# Mutations in a nanobody directed at a DUF3237 protein

The target is a DUF3237 domain-containing protein from Eubacteriales.

Target sequence: MNFEELFTLHIEINEQTLLENLHGDSVVMISFTGTATGKYFTGKVLPGGVDTQIIGKDKERHTLSARYILEGKDFNGDDCKIYIENNGYAVKNPNNVLFRTYPKIITNSKALSFLNHELLTGEVISTDKGIYIKFYRAV

Starting nanobody, numbered sequentially along the chain: QVQLVESGGGLVQAGGSLRLSCAASGFIFGKVLQAWYRQAPGKEREWVAAINVKDGTIKYADSVKGRFTISRDNAKNTVYLQMNSLKPEDTAVYYCYVLGFGDYWGQGTQVTVSA

The two are predicted to dock like this:
């Protein structure tokens, strides 16, 4: 199975709120902004998106669940929005990949509507220039 | 790839002191918690001390309160654990932990406290 990259988000963290729990799961809620670039979509993250991460007491289990809306242009140059619900798990001992994810999208772009019927995947990557999320489809 | 590197471990007699350091090799985005954990042979890894990066709150496990002190030097991107009045039950591998936009673990440094 091969994967085609759709677009990449460059994330900028705004605020983080920690629920530290020594007796169970801890929670980090993260608000963020960012920009999207790529073959299929270019745009920005609208306000109101949140990434909720849950970290197990033993720190072996670490999940990510983010919900946000992008605004920009599809590959035909038409204005559109994309809702993303991105869920995934932290990679242990990663090279530069922090999370692998399985996103779900909803869009008002006719050109991008085919993505509703695709197997989508994502990678959250840490680099010296910041946090990036790459989105792919199976082909 | 950001790596956490611990140093300062070793062999010490009971009642002695050691200072552990943890330096990050690069920038960790979105830090919210910096902590020390330890794991003794045959036991589960346990939390020792933590700093909440956002509000500066410091917490310690009951077994180390009054003996250990966690601190940080943001200019050096380094976290410390000052361990005083060491006991044989403090013998463990000590791990540095940072929670950011993901989590990071050091490789660990051995602390051995002899009677």
């Amino acid at each position: 199975m091969n994967f085609e990259e759709l677009f990449t988000l460059h994330i900028e963290i705004n605020e983080q709120t920690l629920l530290e729990n020594l007796h169970g799961d801890s929670v980090v809620m993260i608000s963020f902004t960012g920009t999207a670039t790529g073959k299929y979509f270019t745009g920005k993250v609208l306000p109101g998106g949140v990434d909720t991460q849950i970290i197990g007491k033993d720190k072996e289990r670490h999940t990510l669940s983010a919900r946000y809306i992008l605004e920009g242009k599809d590959f035909n140059g038409d204005d559109c929005k994309i809702y993303i619900e991105n869920n995934g798990y932290a990679v242990k001992n990663p090279n530069n990949v922090l999370f692998r994810t399985y996103p779900k999208i909803i869009t008002n772009s006719k050109a991008l509507s085919f993505l509703n019927h695709e197997l989508l995947t994502g990678e959250v990557i840490s680099t010296d220039k910041g946090i990036y999320i790459k989105f792919y489809r199976a082909v | 790839q950001v790596q956490l590197v611990e140093s300062g471990g070793g062999l010490v007699q009971a009642g002695g002191s050691l200072r552990l350091s943890c330096a990050a090799s690069g920038f960790i985005f979105g830090k919210v918690l910096q902590a020390w954990y330890r794991q003794a042979p045959g036991k589960e890894r346990e939390w020792v001390a933590a700093i909440n990066v956002k509000d500066g709150t410091i917490k310690y496990a009951d077994s180390v309160k009054g003996r250990f002190t966690i601190s940080r030097d943001n200019a050096k991107n380094t976290v410390y654990l000052q361990m005083n009045s060491l006991k044989p039950e403090d013998t463990a591998v000590y791990y540095c932990y940072v929670l950011g936009f993901g989590d990071y673990w050091g490789q660990g440094t051995q602390v051995t406290v002899s009677a």

All structures and binding effects described here are predicted by computation, not measured in a laboratory.

Trial 1. Asp103Ser replaces a CDR3 aspartate that rests against target His62. Predicted affinity rises, and the variant becomes the incumbent. Ser103 hydrogen-bonds to His62, while binder Gln1 loses contact with target Asn95. The small hydroxyl side chain probably meets the histidine at a better geometry than the carboxylate.

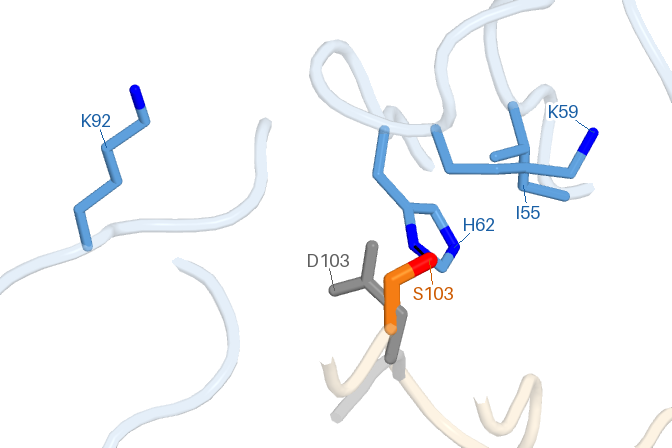
Asp103Ser near target Ile55, Lys59, His62 and Lys92, with the old side chain gray, the new one orange and target residues blue. Throughout, dashed lines are the polar contacts of just the one model drawn; the text goes by what most predictions agree on, which may be fewer bonds.

Trial 2. Val32Leu lengthens a CDR1 side chain that touches target Gln16. Predicted affinity is essentially unchanged, so the incumbent stays. Leu32 also reaches target Val28, binder Arg45 forms a salt bridge with target Glu60, and binder Gln1 meets target Asn96. These added contacts bring no evident benefit.

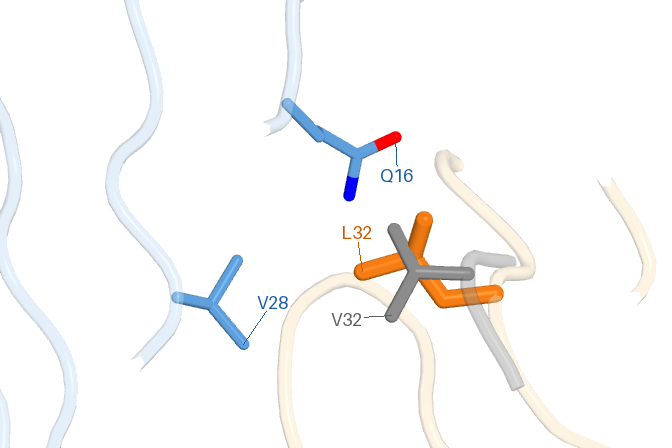
Val32Leu beside target Gln16 and Val28.

Trial 3. Val32Gln is paired with Leu99Ala in CDR3. The valine contacts target Gln16, and the leucine lies against target Val28 and Ile55. Predicted affinity falls sharply, and both mutations are dropped. No reliable bound structure emerges. Shortening Leu99 may uncover a hydrophobic patch, though Gln32 could also contribute.

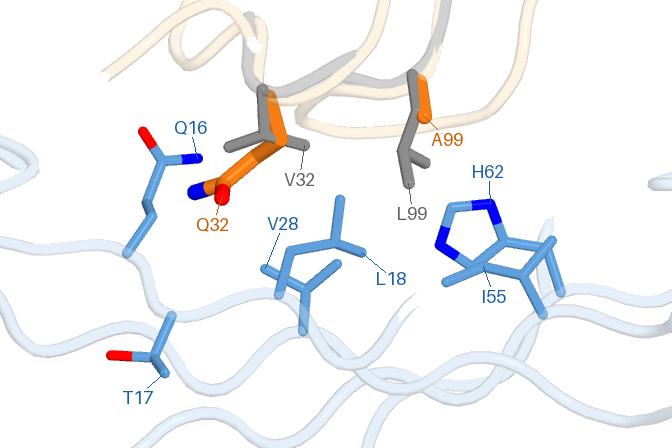
Val32Gln and Leu99Ala, overlaid on the incumbent's pose, with target Gln16, Leu18, Val28 and Ile55.

Trial 4. Val32Leu, Leu99His and Ser103Tyr alter, respectively, the contact with target Gln16, the packing against target Val28 and Ile55, and the hydrogen bond to target His62. The combination lowers predicted affinity and is set aside. Leu32 adds target Leu18 and Val28, but His99 keeps only Ile55, and Tyr103 touches target His62 and Ala90 without the hydrogen bond. Since Val32Leu alone is neutral, the cost probably arises at 99, 103 or both.

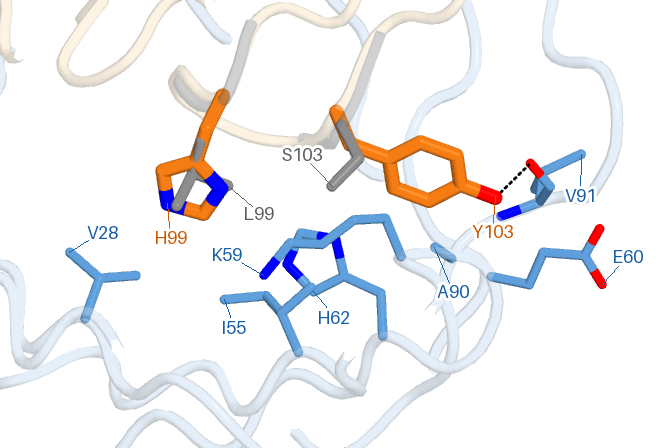
Ser103Tyr and Leu99His with target Val28, Ile55, His62 and Ala90.

Trial 5. Leu99Asn puts a polar amide in place of the leucine that contacts target Val28 and Ile55. A large fall in predicted affinity follows, and Leu99 is retained. The variant cannot be placed on the target with confidence. The two side chains are similar in shape, so the loss of hydrophobic character is the likely cause.

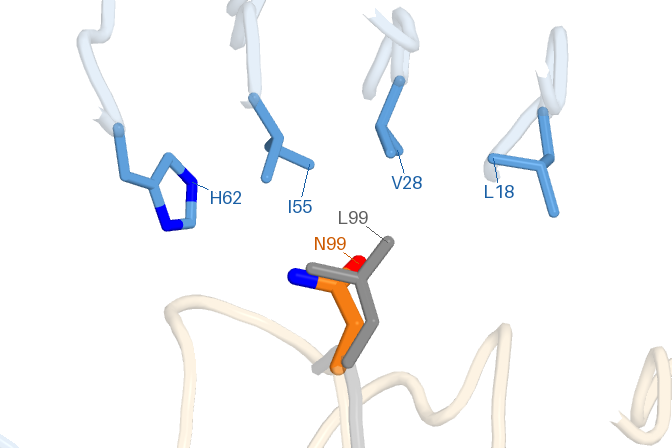
Leu99Asn with target Leu18, Val28, Ile55 and His62.

Trial 6. Leu99Met and Ser103Asn change the same leucine and the serine bonded to target His62. Predicted affinity falls, leaving the incumbent in place. Met99 touches target Ile55 and Lys59 but not Val28, while Asn103 hydrogen-bonds to His62 and the target Lys59 backbone. Branched leucine may fit the patch better than methionine, but the two mutations are not separated.

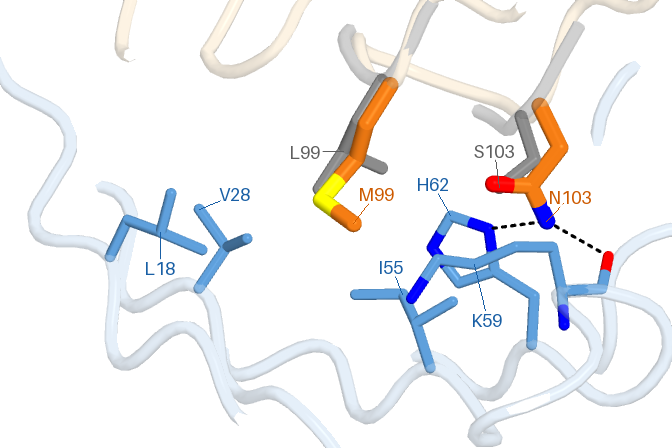
Leu99Met and Ser103Asn with target Val28, Ile55, Lys59 and His62.

Trial 7. Lys54Arg, Gly100Leu and Phe101Leu are made together. Lys54 in CDR2 hydrogen-bonds to target Gln16, Gly100 grazes target Gln53, and Phe101 sits among target Ile13, Ile30, Phe99, Val124 and Ile131. Predicted affinity drops steeply, and none is kept. The binding geometry is uncertain. Leucine may underfill the hydrophobic pocket at 101 or crowd CDR3 at 100.

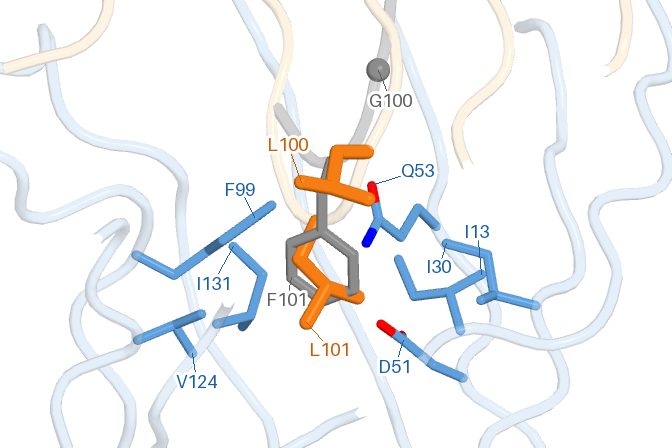
Phe101Leu and Gly100Leu with target Ile13, Ile30, Gln53, Phe99 and Ile131.

Trial 8. Tyr97Gly, Leu99Ser and Ser103Thr affect the CDR3 contacts with target Lys59, with Val28 and Ile55, and with His62, respectively. The incumbent stands, as predicted affinity falls far below it. No dependable complex is obtained. A small polar residue at 99 could suffice to explain this, as in trial 5, and removing the Tyr97 ring may add to it.

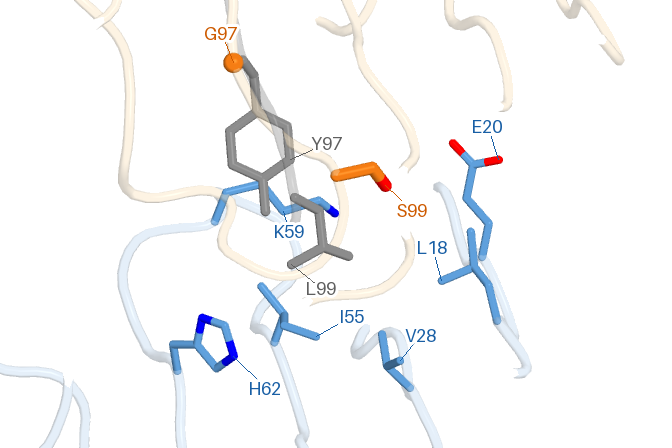
Leu99Ser and Tyr97Gly, overlaid on the incumbent's pose, with target Val28, Ile55 and Lys59.

Trial 9. Thr57Ile, Phe101Tyr and Gly102Ala change a CDR2 residue with no stable target contact, the phenylalanine in the pocket, and a glycine that skims target Gln53, His62 and Phe99. Predicted affinity holds about level, and the incumbent remains. Tyr101 preserves the pocket contacts and hydrogen-bonds to target Asp51 and, through its backbone, Gln53. Ala102 meets target Leu98 and Phe99, while Ile57 stays uninvolved. The cost of burying a hydroxyl may offset these additions.

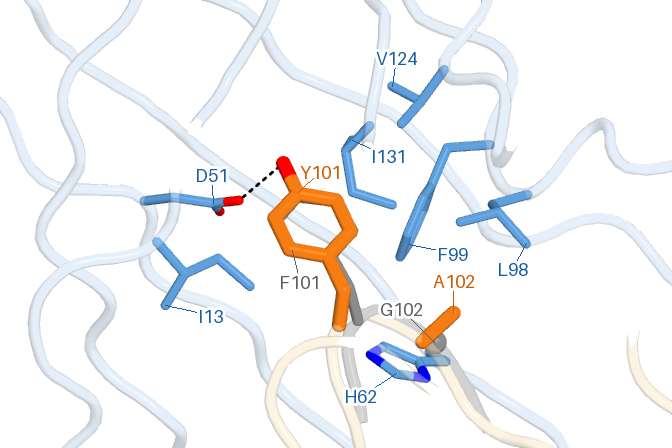
Phe101Tyr and Gly102Ala with target Ile13, Asp51, Leu98 and Phe99.

Trial 10. Val32Tyr enlarges the residue beside target Gln16, and Phe101Asn replaces the ring in the hydrophobic pocket. Predicted affinity falls heavily, and the pair is discarded. The model finds no convincing binding mode. A small amide is probably a poor match for the pocket, although tyrosine may also be too bulky at 32.

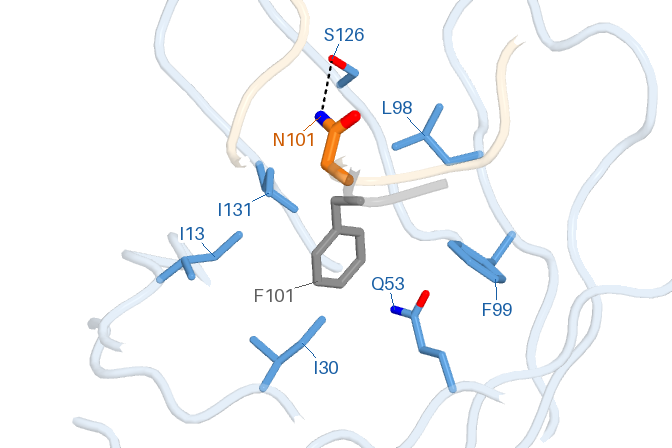
Phe101Asn with target Ile13, Ile30, Phe99 and Ile131.

Trial 11. Phe29Leu, Val32Leu and Asn52Leu span CDR1 and CDR2. Phe29 lies against target Gly130 and Ile131, Val32 touches target Gln16, and Asn52 only brushes target Leu18. Together they raise predicted affinity and give a new incumbent. Leu29 contacts target Ile13 and Ile131, Leu32 adds target Val28, and Leu52 rests on target Glu20. Binder Arg45 again pairs with target Glu60. That bridge and the Val28 contact bring no gain in trial 2, so better packing at 29 or 52 is the likelier source.

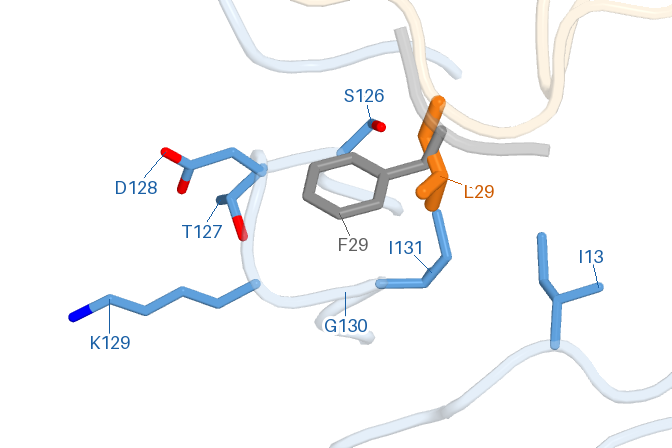
Phe29Leu with target Ile13, Gly130 and Ile131.

Trial 12. Ile58Ala trims a CDR2 residue that has no persistent contact with the target. There is no appreciable change in predicted affinity, and the incumbent is kept. Ala58 likewise makes no lasting contact, suggesting that this side chain matters little to the interface.

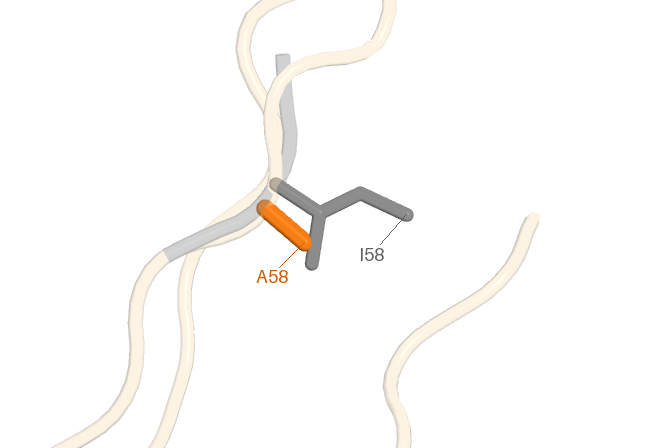
Ile58Ala, with no target residue near enough to be drawn.

Trial 13. Leu32Ser, Leu52Arg and Gly102Thr replace the leucine on target Gln16 and Val28, the leucine on target Glu20, and the glycine lightly touching target His62, Leu98 and Phe99. The fall in predicted affinity is large, and the variant is dropped. Ser32 scarcely reaches Gln16, and Arg52 makes no stable contact despite its potential to pair with Glu20. Thr102 lies against Leu98 and Phe99, but binder Tyr104 leaves Leu98 and the Arg45 salt bridge disappears. Lost packing by the two leucines plausibly accounts for much of the decline.

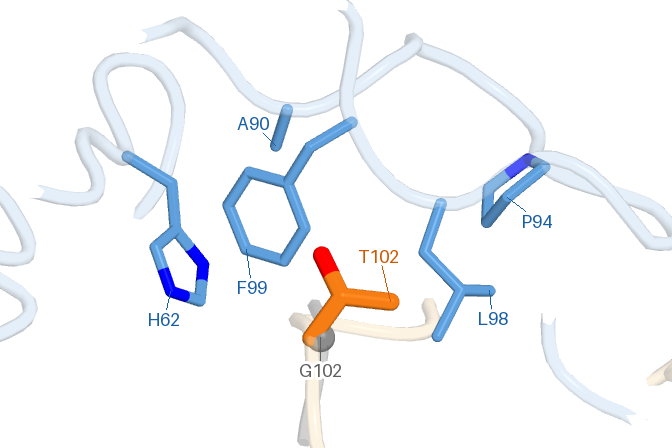
Gly102Thr with target His62, Leu98 and Phe99.

Trial 14. Phe27Leu, Leu32Asp and Ser103Arg are combined. Phe27 in CDR1 grazes target Thr127 and Asp128, Leu32 contacts target Gln16 and Val28, and Ser103 bonds to target His62. Predicted affinity falls sharply, so the incumbent continues. The complex is too uncertain to assign contacts. A charge beside Val28 and a long side chain beside His62 are both plausible liabilities.

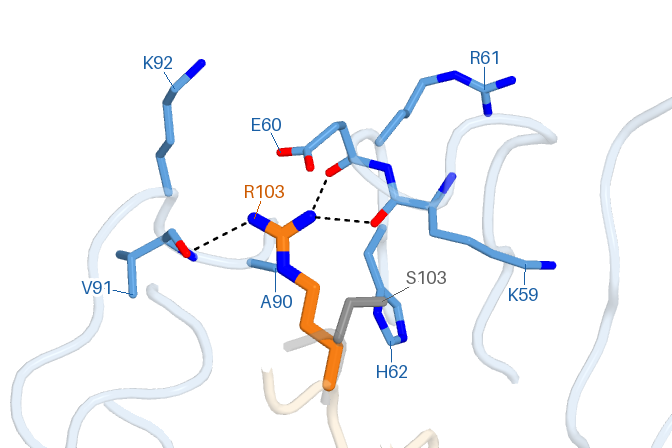
Ser103Arg with target Lys59, Glu60, His62 and Ala90.

Trial 15. Ile58Ala, at a position without steady target contact, accompanies Gly102Ala, where glycine only skims target His62, Leu98 and Phe99. Predicted affinity rises, and both mutations enter the incumbent. Ala102 settles against Leu98 and Phe99 as binder Tyr104 loses its Leu98 contact, and binder Ala50 gains contact with target Leu22. Because Ile58Ala alone is neutral, the new methyl at 102 is the probable cause. In trial 9, the accompanying mutations or the different incumbent may mask its effect.

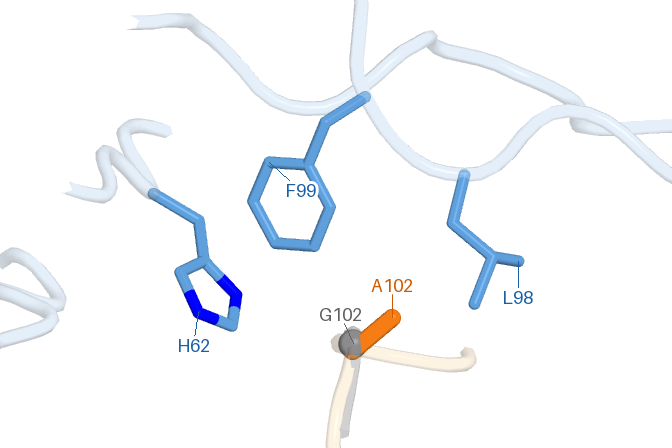
Gly102Ala with target His62, Leu98 and Phe99.

Trial 16. Leu29Ser, Ala50Val and Tyr97Phe change the residues touching target Ile13 and Ile131, target Leu22, and target Lys59, respectively. Predicted affinity falls, and the incumbent is retained. Ser29 keeps only Ile131, Val50 hardly meets Leu22, and Phe97 still contacts Lys59. Binder Leu33 replaces Leu52 against target Glu20, and Ser103 loses a backbone hydrogen bond to target His62. Poorer packing at 29 and 50 may be responsible, though no mutation is isolated.

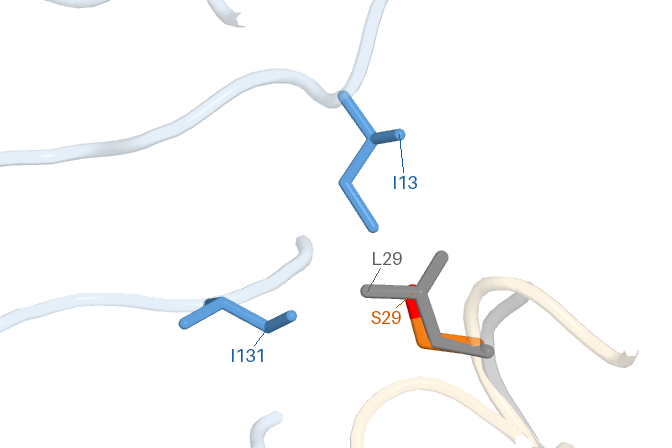
Leu29Ser with target Ile13 and Ile131.

The best design is that of trial 15, with predicted affinity far above the start. It carries Phe29Leu, Val32Leu, Asn52Leu, Ile58Ala, Gly102Ala and Asp103Ser.

Final sequence: QVQLVESGGGLVQAGGSLRLSCAASGFILGKLLQAWYRQAPGKEREWVAAILVKDGTAKYADSVKGRFTISRDNAKNTVYLQMNSLKPEDTAVYYCYVLGFASYWGQGTQVTVSA

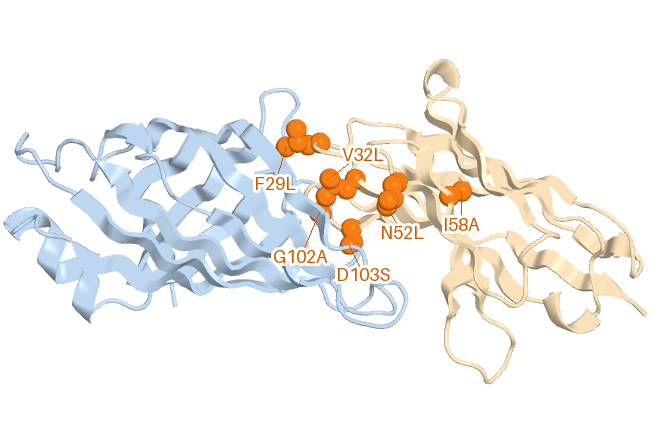
The final complex, with the target pale blue, the binder pale orange and side chains that differ from the start as orange spheres.

The predictions favor an interface built around a largely hydrophobic CDR3. They prefer leucine at 99 against target Ile55, and an aromatic ring at 101 among target Ile13, Ile30, Phe99, Val124 and Ile131, with tyrosine apparently tolerated in place of phenylalanine. Small residues suit the next two positions: alanine at 102 against target Leu98 and Phe99, and serine at 103 to bond with target His62. Around this core, leucines at 29, 32 and 52 are favored as a set, while binder Tyr37, Tyr97 and Trp105 flank target Lys59.

The clearest thing to avoid is a polar residue at 99. Combined mutations also argue, less directly, against removing the ring at 101, placing polar or charged residues at 29, 32 or 52, and enlarging 103. Extra hydrogen bonds or salt bridges do not by themselves ensure higher predicted affinity.